# Mutating a nanobody against a bacterial HEPN domain protein

The target was a HEPN domain-containing protein from a Saprospiraceae bacterium. Its binding site was mostly helical, bringing together a stretch near the beginning of the sequence shown and another near the end, with a few loop residues alongside.

Target sequence: MLTKQGHIDYWLKAGHESWDSAEFCYKGGRNVDALFFYCLAVEKYLKANFVLDNIQNLAPRIHELQAIYSQTEIQLEPELIDYLDNVNRWNLEGRYPDFKFSLHKLATADYMKNHLVKLNKLRICLLERL

Starting nanobody: EVQLVESGGGLVQPGGSLRLSCAASGSISGIDYKAWYRQAPGKGRELVAGIFDDGSTRYADSVKGRFTISRDNAKNTLYLQMNSLRPEDTAVYYCAFLDIPSGRPRPYRYWGQGTLVTVSS

In silico complex, binder last:
């Protein structure tokens, strides 16, 4: 039987593994794949916070970052709250083939650099309570 | 390895001010985020204020406009200026430095031992 901390640790480990996959993809020049894994990492960190902030230990089986966030007690600045929707869109590539091709064109070196600054701040905010 | 020591806590009347200091020793290269947390008796530890490596800051809603986080990189010291103190600010205040190394499964937090702030008539 997993404890509450055991459930939190599961989501933290899963989030770190997705983040590491994102960084591997990014270093390999696979920017769109990197963005997908960054989104997964953020989702998993949010689920760790869900377990921390709720009596139930089973995180919801949803992928909408705002919906998970709304069930946590994390305090984010409004800019970062809005940013969750941008992050969430990176996970939509499989549903919308035209979006995947558009994201390949958008994901330049400058695009990645700017978003990594925001992603790193978001990661810090999601981890500071855990 | 980083070692953190808080100071500046004490007893103060409502409306008063205190300045907390957090002296860091050891290697602080790679620290991404520095923050003050507090823990009131019987409650969990909560964020008070944080400062990112680029100098940008964040604050808990309950302290915005009253508290100011700052740092002196030359002295390896983090500060918290607390103005307009209220009884609900009574807590043990902890300084924390967060290291999020790439390629590791878990971030590492360095914690101080804490300094008590009591706001009471």
């Amino acid at each position: 039987m997993l404890t509450k901390q055991g459930h939190i640790d599961y989501w933290l480990k899963a989030g770190h593994e997705s983040w590491d996959s994102a960084e591997f993809c990014y270093k390999g020049g696979r920017n769109v794949d990197a963005l997908f894994f960054y989104c997964l990492a953020v989702e998993k960190y949010l689920k760790a916070n869900f377990v921390l902030d709720n009596i139930q230990n089973l995180a919801p089986r949803i992928h909408e970052l705002q919906a998970i966030y709304s069930q946590t007690e994390i305090q984010l600045e409004p800019e970062l709250i809005d940013y969750l929707d941008n992050v969430n869109r990176w996970n939509l590539e499989g549903r919308y083939p035209d979006f995947k091709f558009s994201l390949h064109k958008l994901a330049t070196a400058d695009y990645m650099k700017n978003h990594l600054v925001k992603l790193n701040k978001l990661r810090i905010c999601l981890l500071e309570r855990l | 390895e980083v070692q953190l020591v808080e100071s500046g806590g004490g007893l103060v009347q409502p409306g008063g001010s205190l300045r907390l200091s957090c002296a860091a020793s050891g290697s602080i290269s790679g620290i991404d985020y520095k923050a003050w947390y507090r823990q009131a008796p019987g409650k969990g530890r909560e964020l008070v204020a944080g400062i990112f490596d680029d100098g940008s800051t964040r604050y808990a809603d309950s302290v915005k406009g009253r508290f100011t986080i700052s740092r002196d990189n030359a002295k390896n010291t983090l500060y918290l200026q607390m103005n307009s103190l209220r009884p609900e600010d009574t807590a043990v205040y902890y300084c924390a430095f967060l290291d999020i190394p790439s390629g590791r499964p878990r971030p590492y937090r360095y914690w101080g031992q804490g300094t008590l702030v009591t706001v009471s008539s």

All structures and binding effects described here came from computation, and none was measured in an experiment. Residues are numbered sequentially along each chain, without an antibody numbering scheme.

The target offered a hydrophobic patch, Ile124 and Leu127, among the charged residues Lys121, Arg123 and Glu128. The starting nanobody met this helix with all three CDR loops, and CDR3 also reached the target's Asp9 and His16. A script made each candidate by mutating the parent, meaning the best design up to that point.

## CDR1, CDR2 and the helix around Ile124

The first candidate changed phenylalanine 52 to arginine and proline 107 to alanine, and it was expected to be a much weaker binder. In the parent, Phe52 of CDR2 lay against the target's Lys121 and Ile124, while Pro107 only grazed His16 and Leu127. The mutant could not be placed reliably on the target. Putting a positive charge beside a lysine, in place of a hydrophobic ring, was a plausible cause, though the proline mutation may have contributed.

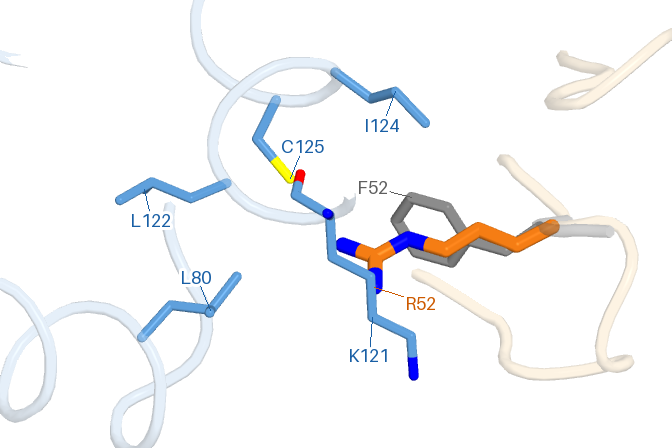
Phenylalanine 52 to arginine, overlaid on the parent's pose near target Lys121 and Ile124, with the old side chain gray, the new one orange and target residues blue. These views use one predicted model apiece and draw its polar contacts as dashes; a bond that most other predictions lack is treated as absent in the text.

A much weaker binder was also predicted when phenylalanine 52 went to leucine, serine 56 to lysine and arginine 58 to glycine. The parent's Ser56 hydrogen bonded to the target's Lys121. Its Arg58 formed a salt bridge with Glu128, touched Cys125 and hydrogen bonded to the backbone of Gln75. No dependable pose emerged, and the lost ring, the added charge near Lys121 or the missing arginine could each have been responsible.

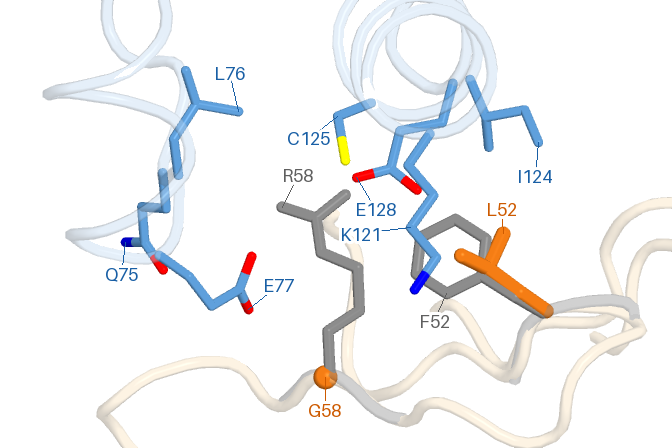
Phenylalanine 52 to leucine and arginine 58 to glycine, overlaid on the parent's pose near target Gln75, Lys121, Ile124 and Glu128.

Changing tyrosine 33 to histidine and isoleucine 100 to leucine gave a candidate expected to be a stronger binder. In CDR1, His33 kept the tyrosine's contact with the target's Ile124 but gave up its packing and hydrogen bond with Glu128. In CDR3, Leu100 stayed on Ile124 and Leu127 and left Arg123. The binder's Arg58 gained contact with Glu77, while Arg58 and Arg109 lost hydrogen bonds to the backbones of target Gln75 and Leu127, respectively. So many lost contacts did not readily explain a gain, although the new side chains may have fitted the hydrophobic patch more comfortably. Both mutations were carried forward.

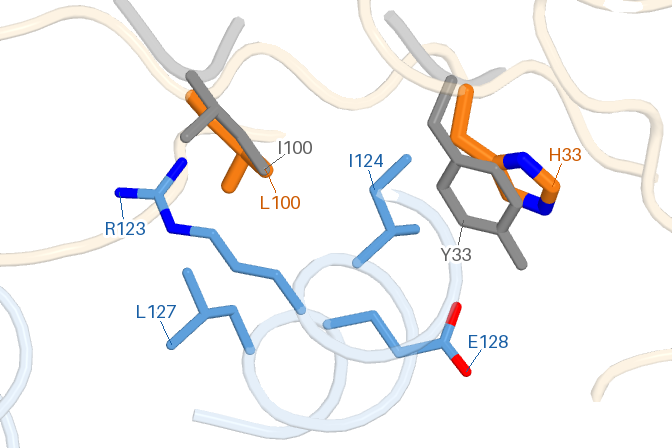
Tyrosine 33 to histidine and isoleucine 100 to leucine, with target Arg123, Ile124, Leu127 and Glu128.

Arginine 58 to lysine, made alone, was expected to yield a weaker binder. The lysine preserved the salt bridge with the target's Glu128, but rested against Cys125 where the arginine had touched Glu77. Positive charge therefore seemed to be only part of the job. Arginine's longer reach and broad guanidinium group may have better suited a position between two glutamates, and the parent kept it.

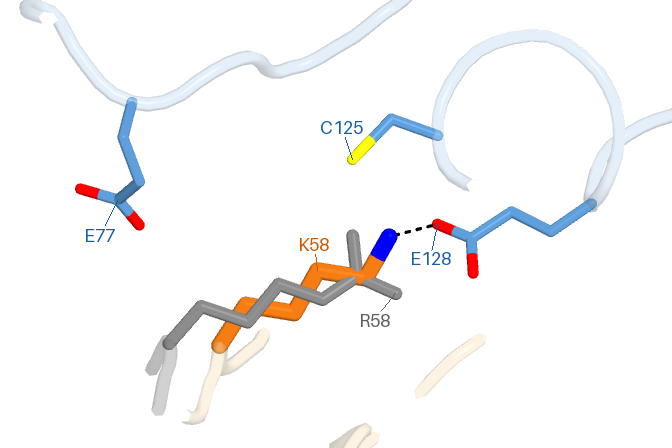
Arginine 58 to lysine, with target Glu77, Cys125 and Glu128.

The next candidate paired arginine 58 to asparagine with proline 105 to valine and was predicted to be a far weaker binder. Its placement was uncertain, but a short, neutral asparagine could not have reproduced the salt bridge to the target's Glu128. Pro105 had hydrogen bonded to target His16 through its backbone, which another residue could in principle do. That made position 58 the likelier culprit, without isolating it.

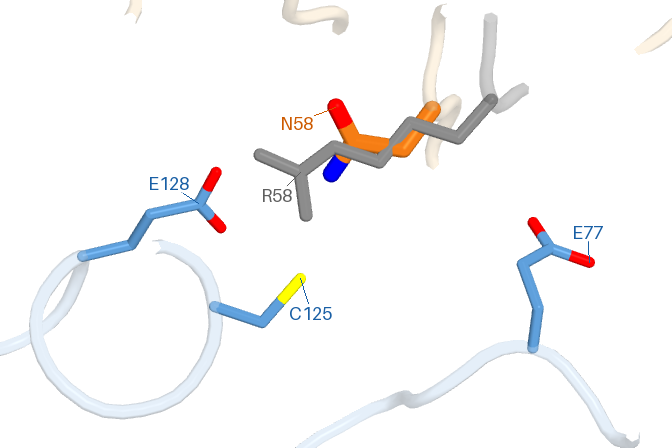
Arginine 58 to asparagine, with target Glu77, Cys125 and Glu128.

With aspartate 32 to glycine and arginine 58 to proline, the expectation was again a much weaker binder. The parent's Asp32 had leaned on the target's Ile124, and glycine left no side chain to do so. Proline removed the charge facing Glu128. Either could also have disturbed the backbone, glycine by loosening it and proline by constraining it, but no credible complex was available to show this.

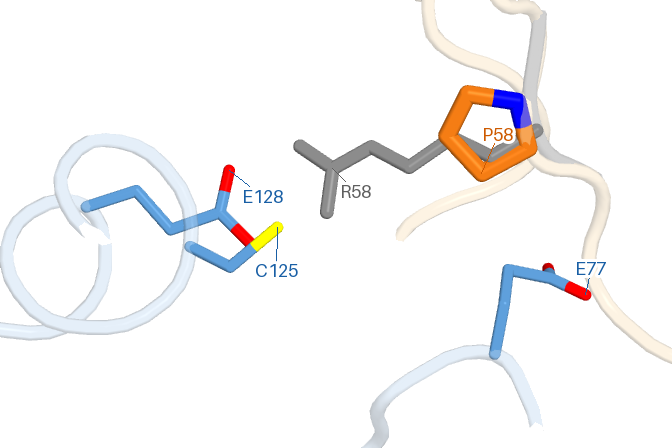
Arginine 58 to proline, overlaid on the parent's pose near target Glu77, Cys125 and Glu128.

## Around the target's Glu128 and Lys121

Arginine 109 to leucine produced a candidate expected to be a stronger binder. This CDR3 arginine had packed against the target's Glu128 and hydrogen bonded to its backbone, whereas leucine only brushed that residue. The contacts did not account for the improvement. Leucine may have favored a useful loop shape or cost less to withdraw from water. Leu109 became part of the parent.

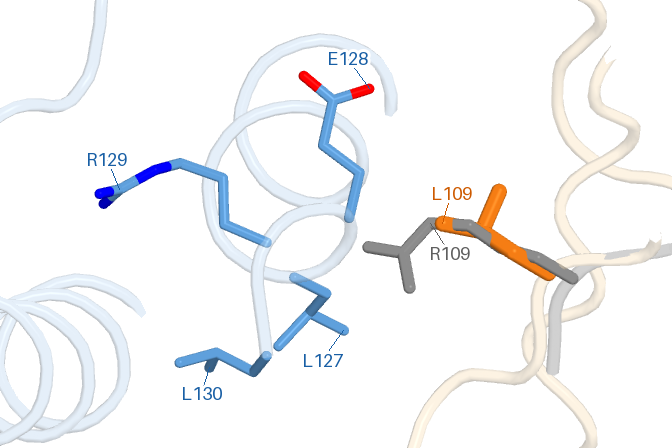
Arginine 109 to leucine, with target Leu127, Glu128, Arg129 and Leu130.

Histidine 33 to phenylalanine, together with aspartate 54 to serine, was predicted to make a much weaker binder. His33 had sat against the target's Ile124, and Asp54 had formed a salt bridge with Lys121. The candidate had no well-defined binding mode. Since the similar ring of tyrosine had been accommodated at position 33 in the starting design, the lost charge pair was a reasonable suspect, though phenylalanine could not be cleared.

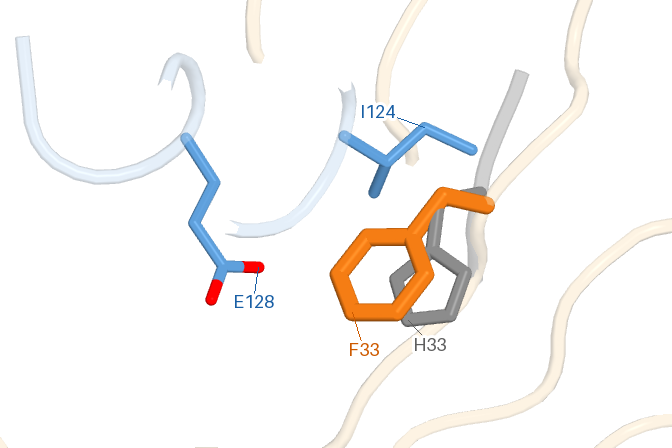
Histidine 33 to phenylalanine, overlaid on the parent's pose near target Ile124 and Glu128.

Another candidate combined serine 56 to aspartate, serine 102 to lysine and glycine 103 to serine, and it was expected to be a stronger binder. Where Ser56 had offered the target's Lys121 a hydrogen bond, Asp56 packed against it and formed a salt bridge, joining the binder's Asp54 around the same positive charge. Positions 102 and 103 in CDR3 made no consistent target contact before or after. The new salt bridge was the most visible explanation, but an effect on CDR3 shape remained possible. All three mutations were kept.

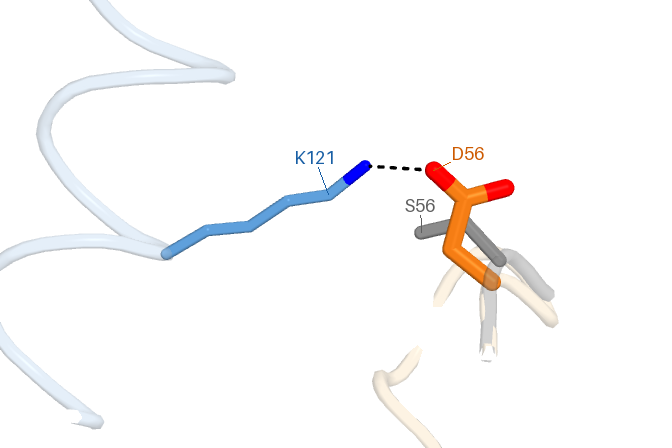
Serine 56 to aspartate, with target Lys121.

Mutating histidine 33 back to tyrosine, arginine 58 to aspartate and proline 105 to glycine was expected to give a far weaker binder. The parent's contacts at these positions were with target Ile124, with Glu77 and Glu128, and with His16, respectively. The mutant found no reliable pose. An aspartate between two glutamates would probably have been repelled, while glycine may have loosened CDR3 and tyrosine may have undone part of an earlier gain.

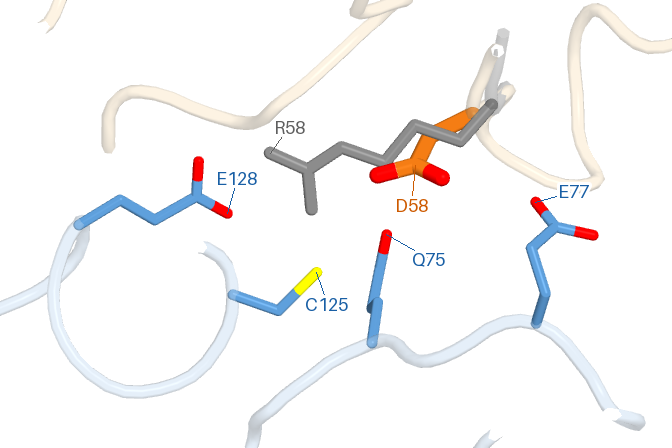
Arginine 58 to aspartate, overlaid on the parent's pose near target Gln75, Glu77, Cys125 and Glu128.

Phenylalanine 52 to glutamine with aspartate 54 to tryptophan likewise gave a much weaker predicted binder. Both original residues had engaged the target's Lys121, the ring by packing and the carboxylate by charge, and the ring had also covered Ile124. Glutamine offered less hydrophobic surface, and tryptophan brought bulk without the negative charge. With no trustworthy pose and both mutations made at once, their effects could not be separated.

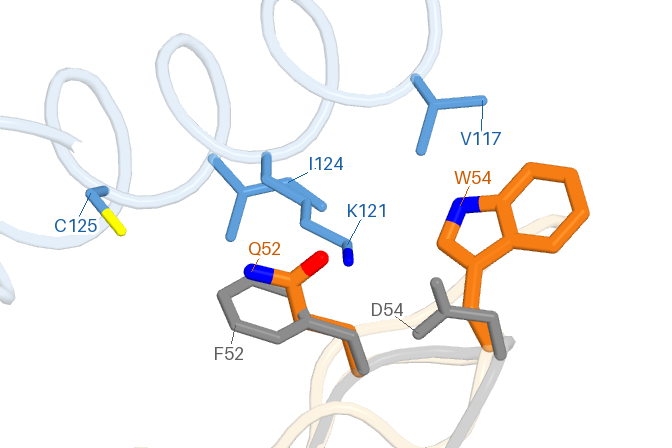
Phenylalanine 52 to glutamine and aspartate 54 to tryptophan, overlaid on the parent's pose near target Val117, Lys121 and Ile124.

## The hydrophobic patch at Ile124 and Leu127

The candidate carrying phenylalanine 52 to aspartate and leucine 98 to serine was expected to be a much weaker binder. An aspartate might have paired with the target's Lys121, but it was poorly suited to covering Ile124. Serine, meanwhile, removed most of the CDR3 side chain that had rested on target Glu128. The nanobody's position became uncertain, plausibly because nonpolar packing had been stripped from both loops.

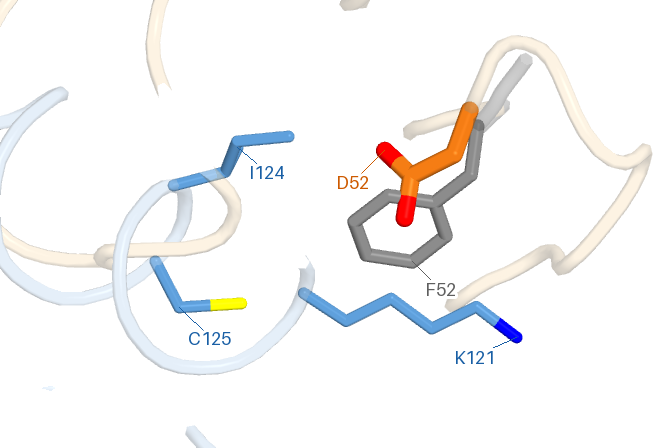
Phenylalanine 52 to aspartate, overlaid on the parent's pose near target Lys121, Ile124 and Cys125.

Aspartate 56 to glutamate plus leucine 100 to phenylalanine was predicted to make a far weaker binder. Glu56 retained the salt bridge to the target's Lys121, but its longer side chain came close to the like charge of Glu79. Phe100 kept the leucine's contact with Leu127 and added Arg123.

The surrounding interface shifted too. The binder's Tyr37 gained a hydrogen bond to Glu128, and its Leu98 moved from Glu128 to Ile124, while its Arg106 and Pro107 lost contact with Gln5 and Leu130, respectively. Charge repulsion, displacement of CDR3 by the larger ring, or both could have outweighed the new contacts. The parent stayed unchanged.

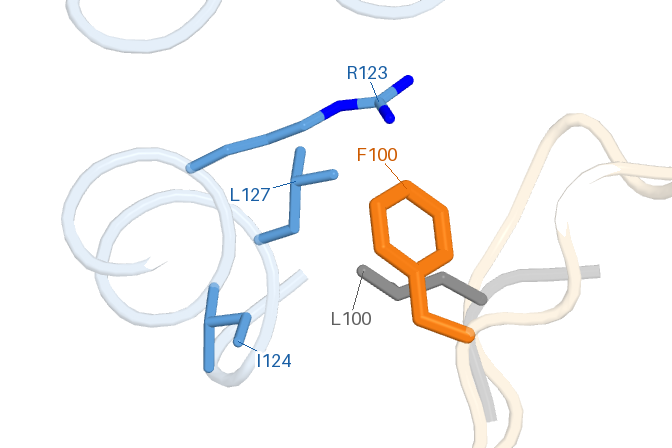
Leucine 100 to phenylalanine, with target Arg123, Ile124 and Leu127.

On its own, histidine 33 to glutamine was expected to produce a much weaker binder. The histidine had packed against the target's Ile124, and with glutamine no convincing complex was found. Glutamine can mimic some of histidine's hydrogen bonding but is more flexible and has no ring. Since both histidine and tyrosine had supported a defined pose, a flat ring against Ile124 seemed to matter, even if it was no guarantee.

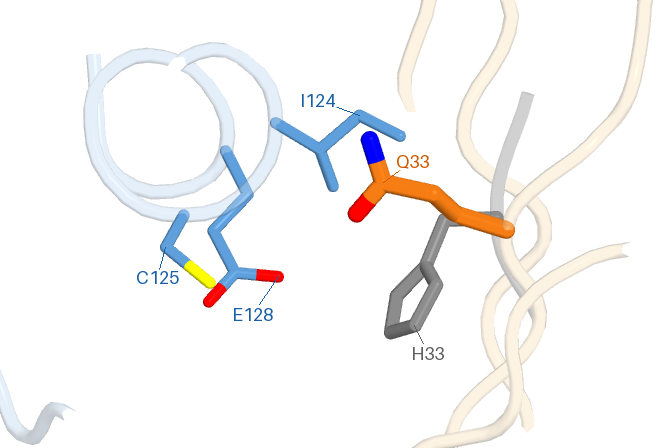
Histidine 33 to glutamine, overlaid on the parent's pose near target Ile124, Cys125 and Glu128.

## CDR3 and the helix bearing Asp9 and His16

Proline 105 to valine and tyrosine 108 to isoleucine together gave a candidate expected to be a stronger binder. Val105 preserved the backbone hydrogen bond to the target's His16 and added packing against Asp9 and Leu12. The binder's Pro101 also came against His16, while its Arg106 lost contact with Leu12. Position 108 had no lasting target contact with either side chain.

Valine's branched side chain may have covered this helix better, though an indirect contribution from Ile108 could not be excluded. The result also suggested that asparagine 58 had been the problem in the earlier candidate containing Val105. Both mutations passed into the parent.

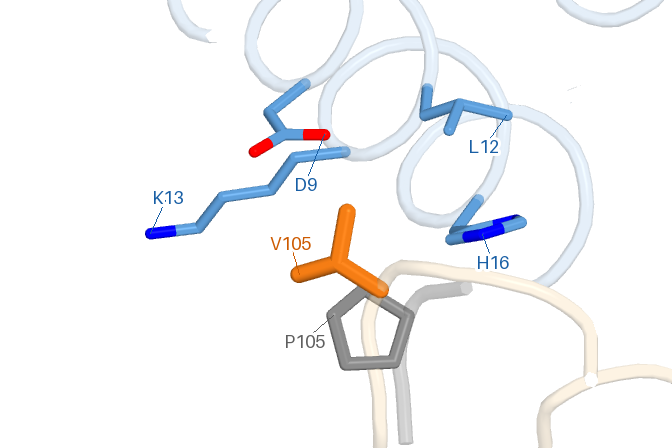
Proline 105 to valine, with target Asp9, Leu12, Lys13 and His16.

When phenylalanine 52 was changed to valine, tyrosine 59 to leucine and arginine 106 to histidine, a much weaker binder was expected. The parent's Arg106 had touched the target's Gln5 and formed a salt bridge with Asp9, which a shorter, mostly neutral histidine was unlikely to maintain. Valine had less reach than Phe52 toward Lys121 and Ile124, and Tyr59 had only skimmed target Glu77. The candidate lacked a reliable pose, so the loss could not be traced to one mutation.

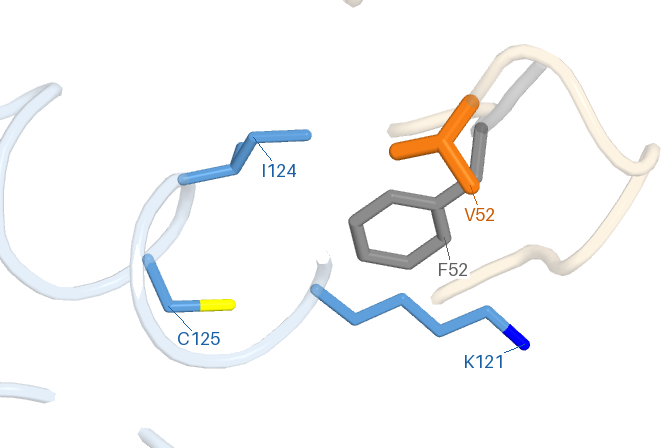
Phenylalanine 52 to valine, overlaid on the parent's pose near target Lys121, Ile124 and Cys125.

## The interface as a whole

The best design carried His33, Asp56, Leu100, Lys102, Ser103, Val105, Ile108 and Leu109 in place of the starting residues. It was expected to be a much stronger binder than the starting nanobody, and its interface was predicted with confidence.

Best design: EVQLVESGGGLVQPGGSLRLSCAASGSISGIDHKAWYRQAPGKGRELVAGIFDDGDTRYADSVKGRFTISRDNAKNTLYLQMNSLRPEDTAVYYCAFLDLPKSRVRPILYWGQGTLVTVSS

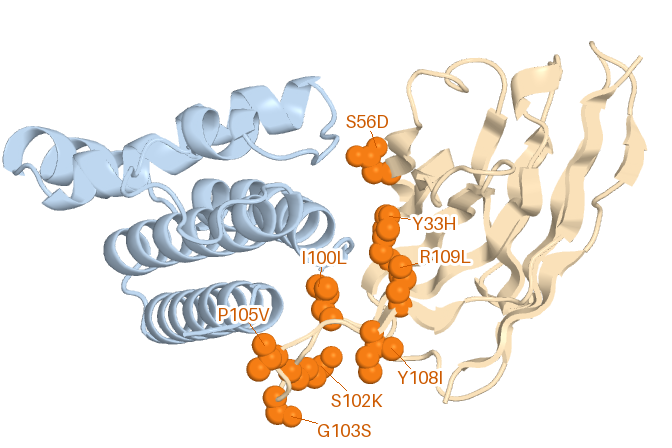
The whole final complex, with the target pale blue, the binder pale orange and the side chains that differ from the start as orange spheres.

The predictions favored a binder that covered the target's hydrophobic patch and matched the charges around it. That meant rings against Ile124, supplied by the binder's His33 and Phe52, and moderately sized nonpolar side chains against Leu127, supplied by Leu100 and Pro107. Short acidic residues at binder positions 54 and 56 paired with Lys121. The binder's Arg58 bridged to Glu128, with Leu98 packed against the same residue, and framework Lys64 paired with Glu77. On the other helix, the binder's Pro101 and Val105 supplied compact packing against His16 and Leu12, respectively, while Arg106 met Asp9.

The clearest things to avoid, from single mutations, were glutamine at binder position 33 and even the conservative lysine at 58. Every candidate that replaced Phe52 or Asp54 was predicted to bind much more weakly, although each carried other mutations. With the same caveat, the predictions disfavored positive charge beside the target's Lys121, negative charge near its glutamates, and extra bulk at binder position 100.